# Nanobody substitutions against a bacterial histidine kinase

A helical tyrosine, with arginines close by, marked the site on this target, a bacterial histidine kinase or possibly one domain of it. Aliphatic side chains and a short acidic stretch lay alongside. All structures were modelled, and every effect on binding came from a calculation rather than an experiment.

Target sequence: MIVEFDRDLQDVLPRYLRGRQEDLGYLQLALTRKDFPSIEKISKRVADTAQKIGMTNLADIAKELVEHSMEHRQEECEAQVVKMRDFLTTVRPKFV

Starting nanobody: QVQLVESGGGLVQAGGSLRLSCAASGITDSILVMGWYRQAPGKERELVAGILSIGDYPYYADSVKGRFTISRDNAKNTVYLQMNSLKPEDTAVYYCAARVSLRRRFDYWGQGTQVTVSS

Predicted structure:
């Protein structure tokens, strides 16, 4: 997925995305432990920060993960974490 | 609309420090980036530093890395630029800028504040 950004942001948006890859790792660990409180906390942070910077696809994925974690829906949480991983591995910022 | 008001400029000796402030008002919920640019006489305006609205993601021009620190108080919609180890080449008018889109080239600018570094 190609997303266009102002070129002045080329040094910061990759760092933001790397932070989300770290969150993904924590989410994957929390899933194996069925640690729904941690899934909820991490997914809220991802949803809020993604929304504030205009990455709506990532924000929507994370918002659904929040809902599923509050309801302790293990399989649905796993599916949303897969979607998050897929987004983070395919997103290609283009700086213009 | 967004209005930006800078403060904190002035005259300082080389090696000294200054702290610039930029307060944003108006429809500030839409601000995604705040930052600082500078323009010296006869030169084009250049990036100094910026920070995403989430507050943990600063970025800097190479010429100021290690000497300047940008920070943000989200509750007050204010950004700060701590300028240490100032050099005469840092002399410029410093402008605060706010961006409401990462994809659109759409900026709000302050009036500018003069920073003068004497040797």
């Amino acid at each position: 997925m190609i997303v266009e950004f102002d070129r002045d942001l080329q040094d910061v948006l990759p760092r933001y995305l790397r932070g989300r890859q770290e969150d993904l790792g924590y989410l994957q660990l929390a899933l194996t432990r069925k640690d729904f409180p941690s899934i909820e906390k991490i997914s809220k942070r991802v949803a809020d920060t993604a929304q504030k910077i205009g990455m709506t696809n990532l924000a929507d994925i994370a918002k659904e993960l929040v809902e599923h974690s509050m309801e302790h829906r293990q399989e649905e949480c796993e599916a949303q974490v897969v979607k998050m991983r897929d987004f983070l591995t395919t997103v290609r910022p283009k700086f213009v | 609309q967004v209005q930006l008001v800078e403060s904190g400029g002035g005259l300082v000796q080389a090696g000294g420090s200054l702290r610039l402030s930029c307060a944003a008002s108006g429809i500030t919920d839409s601000i995604l980036v705040m930052g600082w640019y500078r323009q010296a006489p006869g030169k084009e305006r250049e990036l100094v530093a910026g920070i995403l609205s989430i507050g943990d993601y600063p970025y800097y021009a190479d010429s100021v890395k290690g000497r300047f620190t940008i920070s943000r108080d989200n509750a007050k919609n204010t950004v700060y630029l701590q300028m240490n180890s100032l050099k005469p080449e840092d002399t410029a008018v410093y402008y605060c800028a706010a961006r409401v889109s990462l994809r659109r080239r759409f900026d709000y600018w302050g009036q500018g504040t003069q920073v003068t570094v004497s040797s």

Numbering is sequential along each chain, with no antibody scheme applied. Each trial altered the current lead, initially the starting nanobody, and was compared with it.

## Trial 1: I to M at position 54

Binder I54, in CDR2, packed against target Y16, T49 and K52. With M in its place, predicted affinity fell. The complex could not be modelled reliably, though a flexible, unbranched chain may fit this helical surface less snugly.

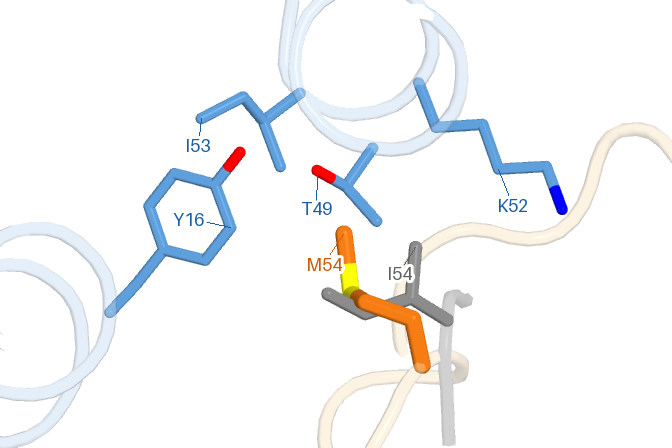
I to M at position 54 near target Y16, T49 and K52, with the old side chain gray, the new one orange and the target blue. Here and below, any dashes link polar atoms that lie close in one sampled model; a bond that most other predictions lack is treated as absent in the text.

## Trial 2: I to L at position 54

The same I54, lying against target Y16, T49 and K52, became its isomer L. This too was a poorer predicted binder, with no dependable pose. Only the branch point had moved, suggesting that shape mattered as well as hydrophobicity.

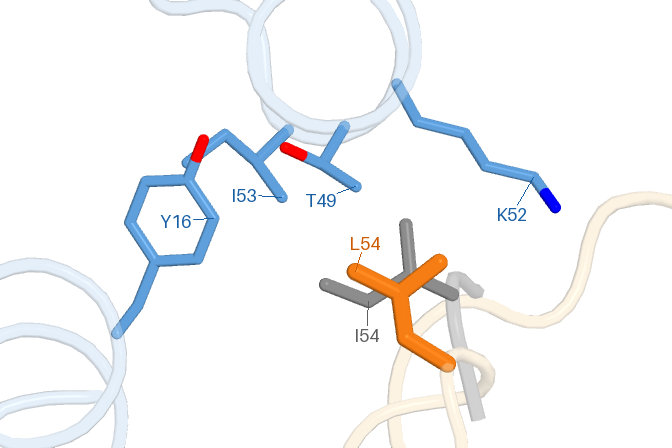
I to L at position 54 beside target Y16, T49 and K52.

## Trial 3: Y to R at position 57, L to V at position 102

Binder Y57, in CDR2, packed on target V12, R15 and Y16 and hydrogen-bonded to R20. L102, in CDR3, touched target F5, L9, L13 and I53 and made a backbone hydrogen bond with D6. The modelled interaction got weaker, and the pose was uncertain. The new arginine may have been repelled by the target's arginines, or valine may have been too short.

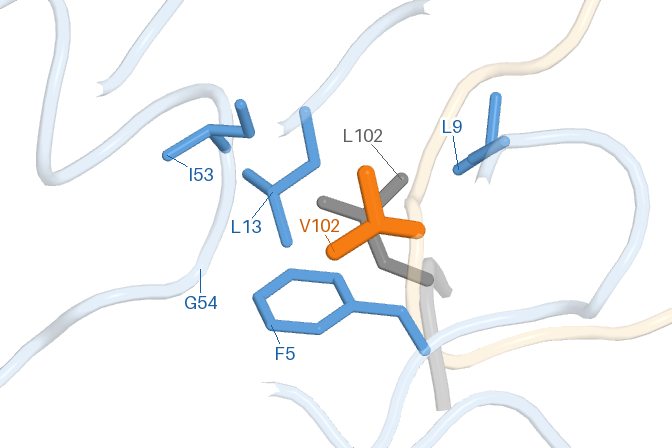
L to V at position 102 among target F5, L9, L13 and I53.

## Trial 4: Y to N at position 59, R to Q at position 99

In CDR2, Y59 rested on target L9 and V12, while R99 in CDR3 formed a salt bridge with target D6. The pair was predicted to be deleterious. No trustworthy pose emerged, but losing either the ring or the positive charge could account for it.

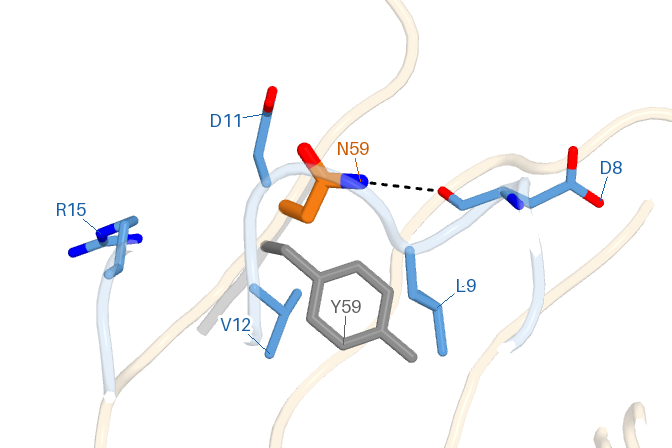
Y to N at position 59 near target L9, D11 and V12.

## Trial 5: L to A at position 52, Y to F at position 57

Binder L52, in CDR2, shared target V12 with Y57, which also reached R15, Y16 and R20. By the model, this variant was less likely to bind, and its placement was unresolved. Alanine offers less packing surface and phenylalanine lacks the hydroxyl, so either could have contributed.

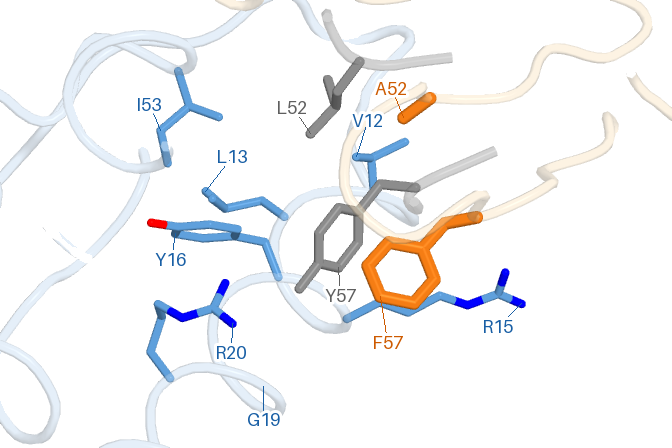
L to A at position 52 and Y to F at position 57 around target V12, R15, Y16 and R20.

## Trial 6: S to N at position 101

S101, in CDR3, had no persistent contact with the target. Predicted affinity rose, and the variant became the current lead. N101 made no steady contact either, so any benefit was presumably indirect, perhaps through loop conformation.

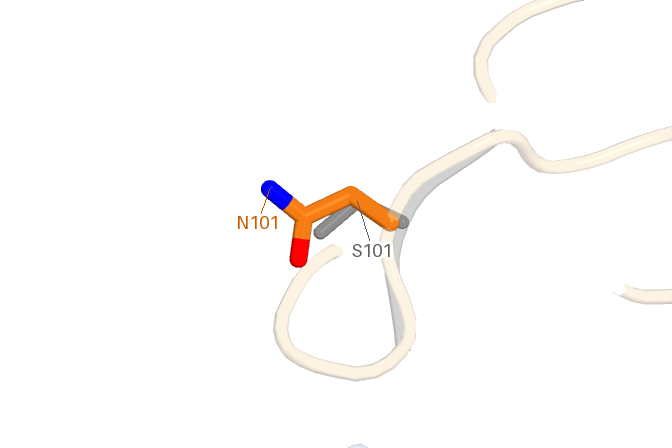
S to N at position 101, with no target residue near enough to show.

## Trial 7: I to P at position 54, Y to H at position 57

In the new lead, I54 touched target Y16, T49, K52 and I53, and Y57 lay on V12, R15 and Y16. The modelled interaction became much weaker, with no reliable pose. Proline may have distorted CDR2, and histidine offers a smaller, more polar ring.

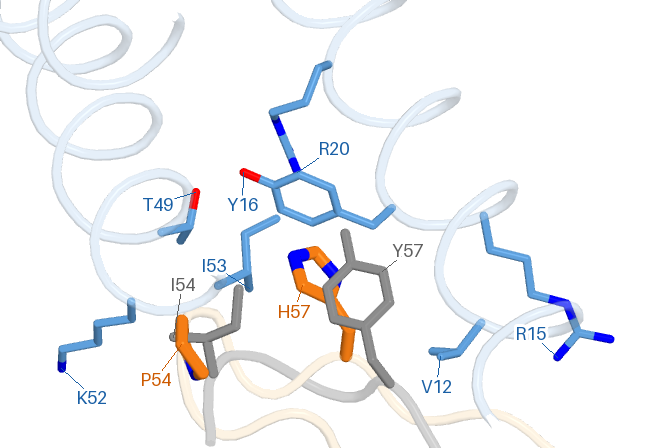
I to P at position 54 and Y to H at position 57 facing target V12, R15, Y16 and T49.

## Trial 8: I to V at position 54

This substitution trimmed one carbon from the binder side chain touching target Y16, T49, K52 and I53. Predicted affinity dropped sharply, and the model found no convincing arrangement. Taken with the M and L variants, this suggested a need for both isoleucine's length and its branching.

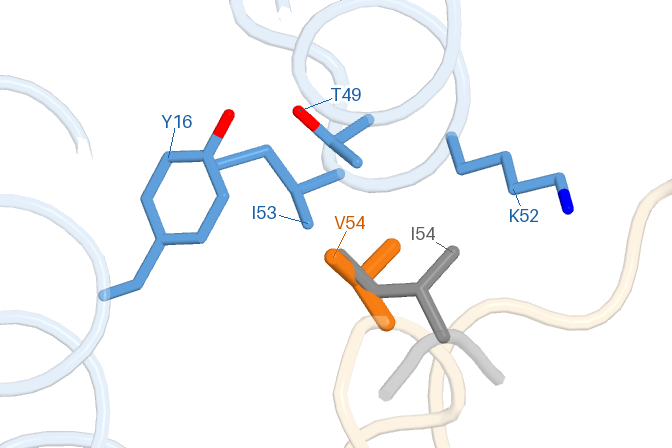
I to V at position 54 against target Y16, T49, K52 and I53.

## Trial 9: F to Y at position 106

F106, in CDR3, made no lasting target contact. Adding a hydroxyl gave a poorer predicted binder whose pose was in doubt. The contacts did not explain why.

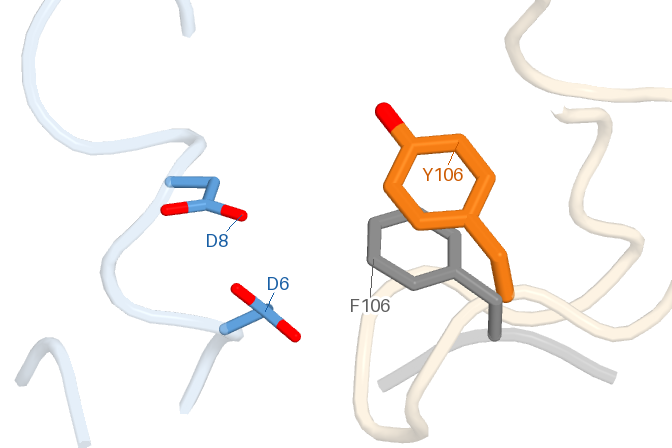
F to Y at position 106, with target D6 and D8.

## Trial 10: L to Y at position 102, R to Q at position 105

L102 packed on target F5, L9 and L13 and bonded to the backbone of D6, which CDR3 residue R105 only grazed. The combination was predicted to be strongly deleterious and could not be placed with confidence. Tyrosine may have crowded the hydrophobic patch, although the lost charge could also have mattered.

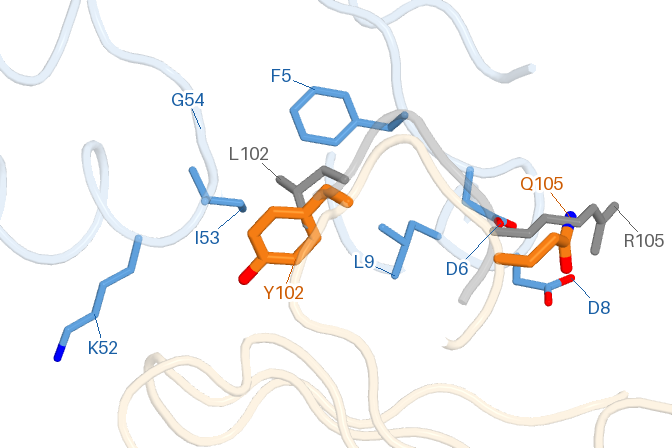
L to Y at position 102 and R to Q at position 105 near target F5, D6 and L9.

## Trial 11: Y to F at position 57, R to V at position 104

Y57 covered target V12, R15 and Y16, while R104 in CDR3 brushed D6. The variant was far less likely to bind, by the model, and had no settled pose. Removing a positive charge near the acidic stretch was a possible cause, but its effect was inseparable from that of F57.

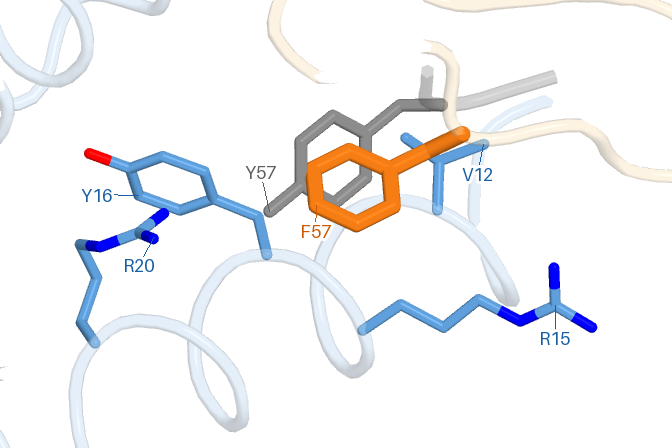
Y to F at position 57 beside target V12, R15 and Y16.

## Trial 12: Y to A at position 57, Y to H at position 59

These binder tyrosines met at target V12, with Y57 extending to R15 and Y16, and Y59 to L9. Replacing both lowered predicted affinity greatly. The pose was unreliable, but the smaller side chains probably left too little nonpolar surface around V12.

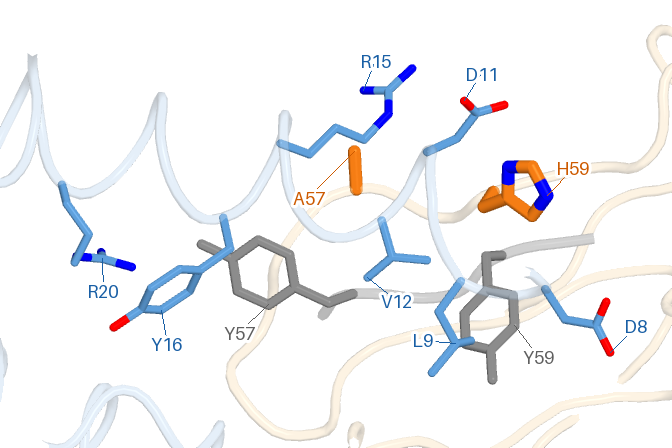
Y to A at position 57 and Y to H at position 59 around target L9, V12 and R15.

## Trial 13: Y to Q at position 57, F to L at position 106

Y57 packed on target V12, R15 and Y16, whereas F106 had no regular partner. The result was a much poorer predicted binder, again without a credible pose. A polar amide may suit V12 badly, though position 106 could share the blame.

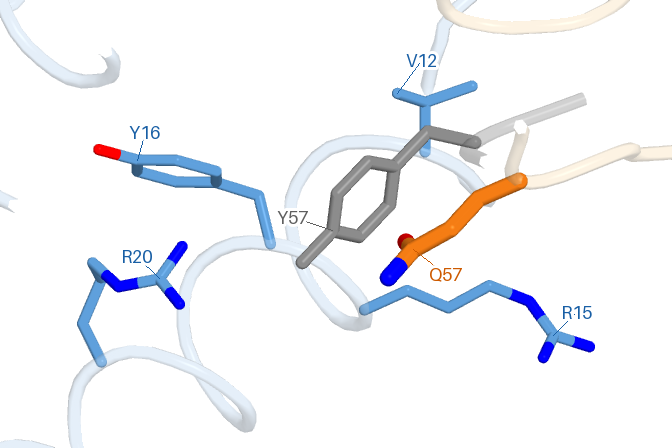
Y to Q at position 57 near target V12, R15 and Y16.

## Trial 14: G to E at position 55, F to P at position 106

Neither G55 in CDR2 nor F106 steadily touched the target. The modelled interaction got stronger, and both substitutions entered the current lead.

E55 formed a salt bridge with target R20, while P106 stayed out of contact. Elsewhere, binder R99 gained a salt bridge to target D8, and framework Y37 packed on that same aspartate. CDR1 residue L32 shifted from target I53 to K52, and L102 lost target L13. The pairing with R20 was a plausible cause, but proline may also have reshaped CDR3.

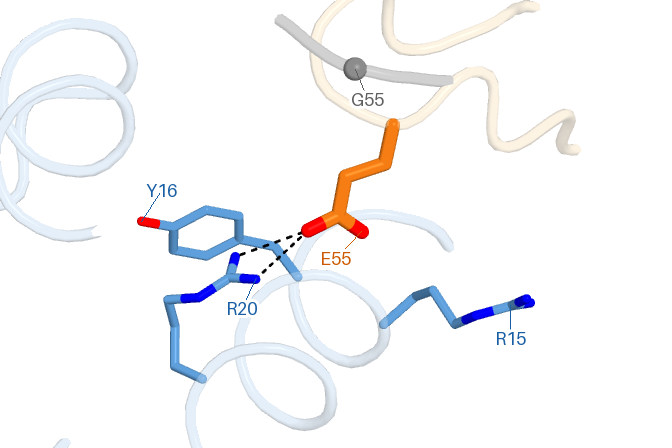
G to E at position 55 near target R15, Y16 and R20.

## Trial 15: L to I at position 32, L to Y at position 52

Binder L32 leaned on target K52, and binder L52 on target V12. Predicted affinity fell. I32 kept its contact and Y52 spread over target V12, Y16 and I53, but the salt bridge from R99 to target D8 disappeared. The larger ring may have nudged the binder out of position.

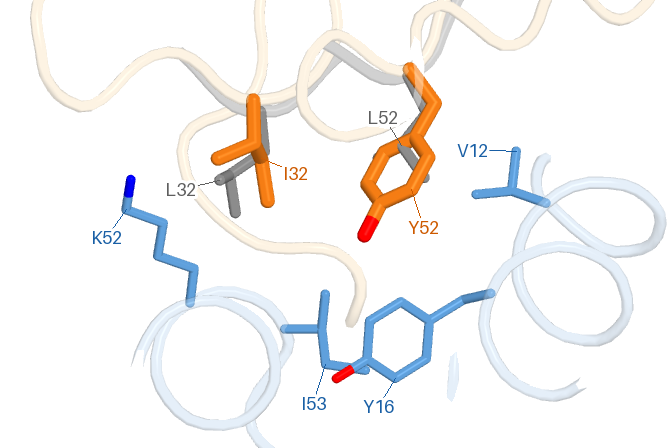
L to I at position 32 and L to Y at position 52, with target V12, Y16, K52 and I53.

## Trial 16: Y to I at position 59

Y59 spanned target L9 and V12. Its substitution was predicted to be deleterious. I59 reached only V12, and R99 again lost target D8, suggesting that the ring's reach helped seat this side of the interface.

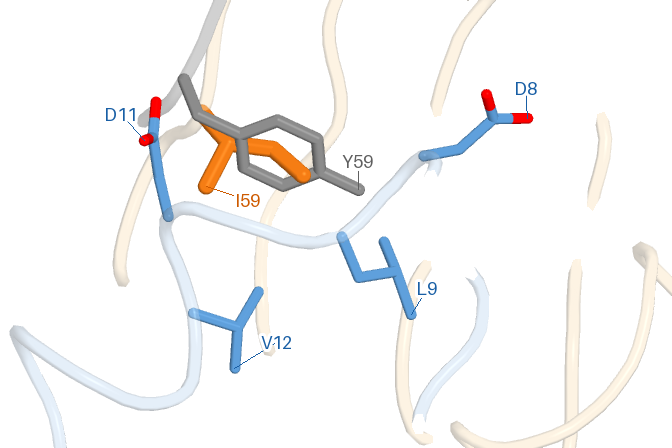
Y to I at position 59 beside target D8, L9 and V12.

## Trial 17: Y to L at position 57, R to K at position 103

Y57 now packed on target V12 and R15, and R103 in CDR3 hydrogen-bonded to the backbone of target G54. By the model, the variant was far more likely to bind, and it became the current lead.

L57 preserved the packing on V12 and R15, and binder Y59 gained contact with target D11. K103 gave up the hydrogen bond and only skimmed target V3 to D6 and G54. A compact hydrophobic residue at 57 may have let CDR2 settle better, but neither substitution was tested alone.

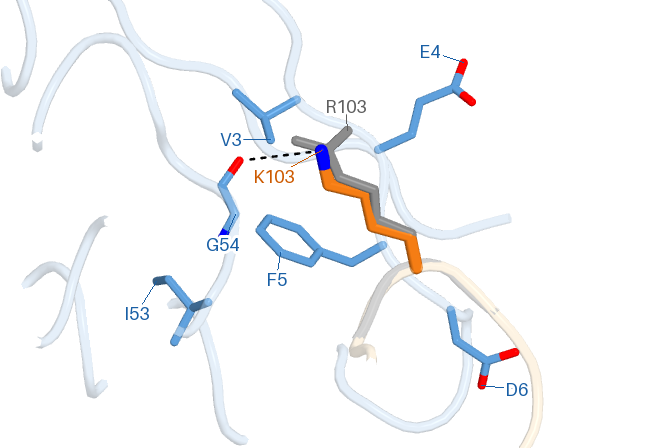
R to K at position 103 near target V3 to D6 and G54.

## Trial 18: E to G at position 55, R to K at position 99

E55 paired with target R20, while R99 bridged target D6 and D8 and packed on D6 and L9. The modelled interaction weakened markedly. G55 made no steady contact, K99 kept only the D6 salt bridge, and Y59 lost target D11. Lysine probably could not span the aspartates as arginine's broad guanidinium group had, though losing the R20 pairing may have mattered as much.

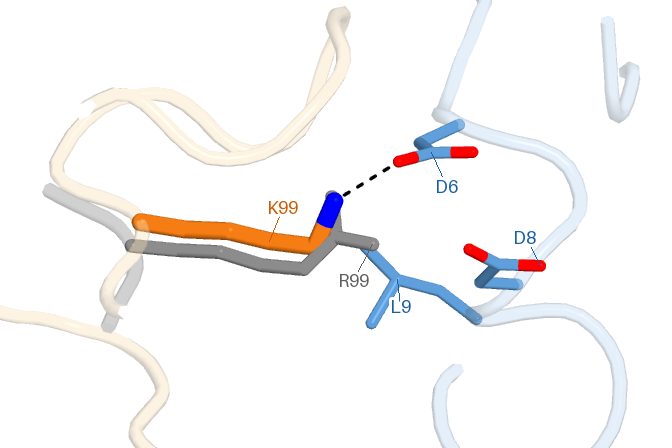
R to K at position 99 facing target D6, D8 and L9.

## What the target wants from a binder

The best design came from trial 17 and carried E55, L57, N101, K103 and P106. It was a far better predicted binder than the start, with a confidently modelled interface.

Final nanobody: QVQLVESGGGLVQAGGSLRLSCAASGITDSILVMGWYRQAPGKERELVAGILSIEDLPYYADSVKGRFTISRDNAKNTVYLQMNSLKPEDTAVYYCAARVNLKRRPDYWGQGTQVTVSS

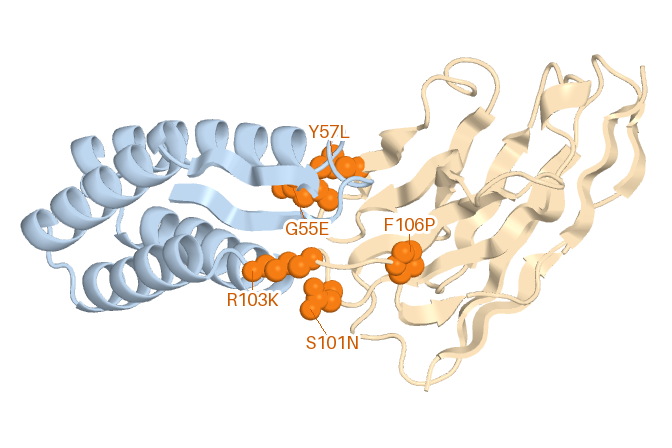
The final complex, with the target pale blue, the binder pale orange and side chains that differ from the start as orange spheres.

The predictions favored close nonpolar packing by CDR2. Binder I54 against target Y16 and T49 had the clearest support, since even similar side chains fared worse. Around target V12, the preferred set was L52, L57 and Y59, whose ring also reached L9 and D11. In CDR3, L102 covered target F5, L9 and I53 and bonded to the D6 backbone.

Complementary charges flanked this packing, with binder E55 at target R20 and binder R99 at target D6 and D8. Framework Y37 and L47 also met D8, and the P58 backbone hydrogen-bonded to target R15. Binder D62 remained near the like-charged target D11, an untested possible liability.

The models argued against replacing I54 or Y59. More tentatively, because these changes came in pairs, they disfavored polar or tiny residues at 57, resizing L52 or L102, and replacing R99.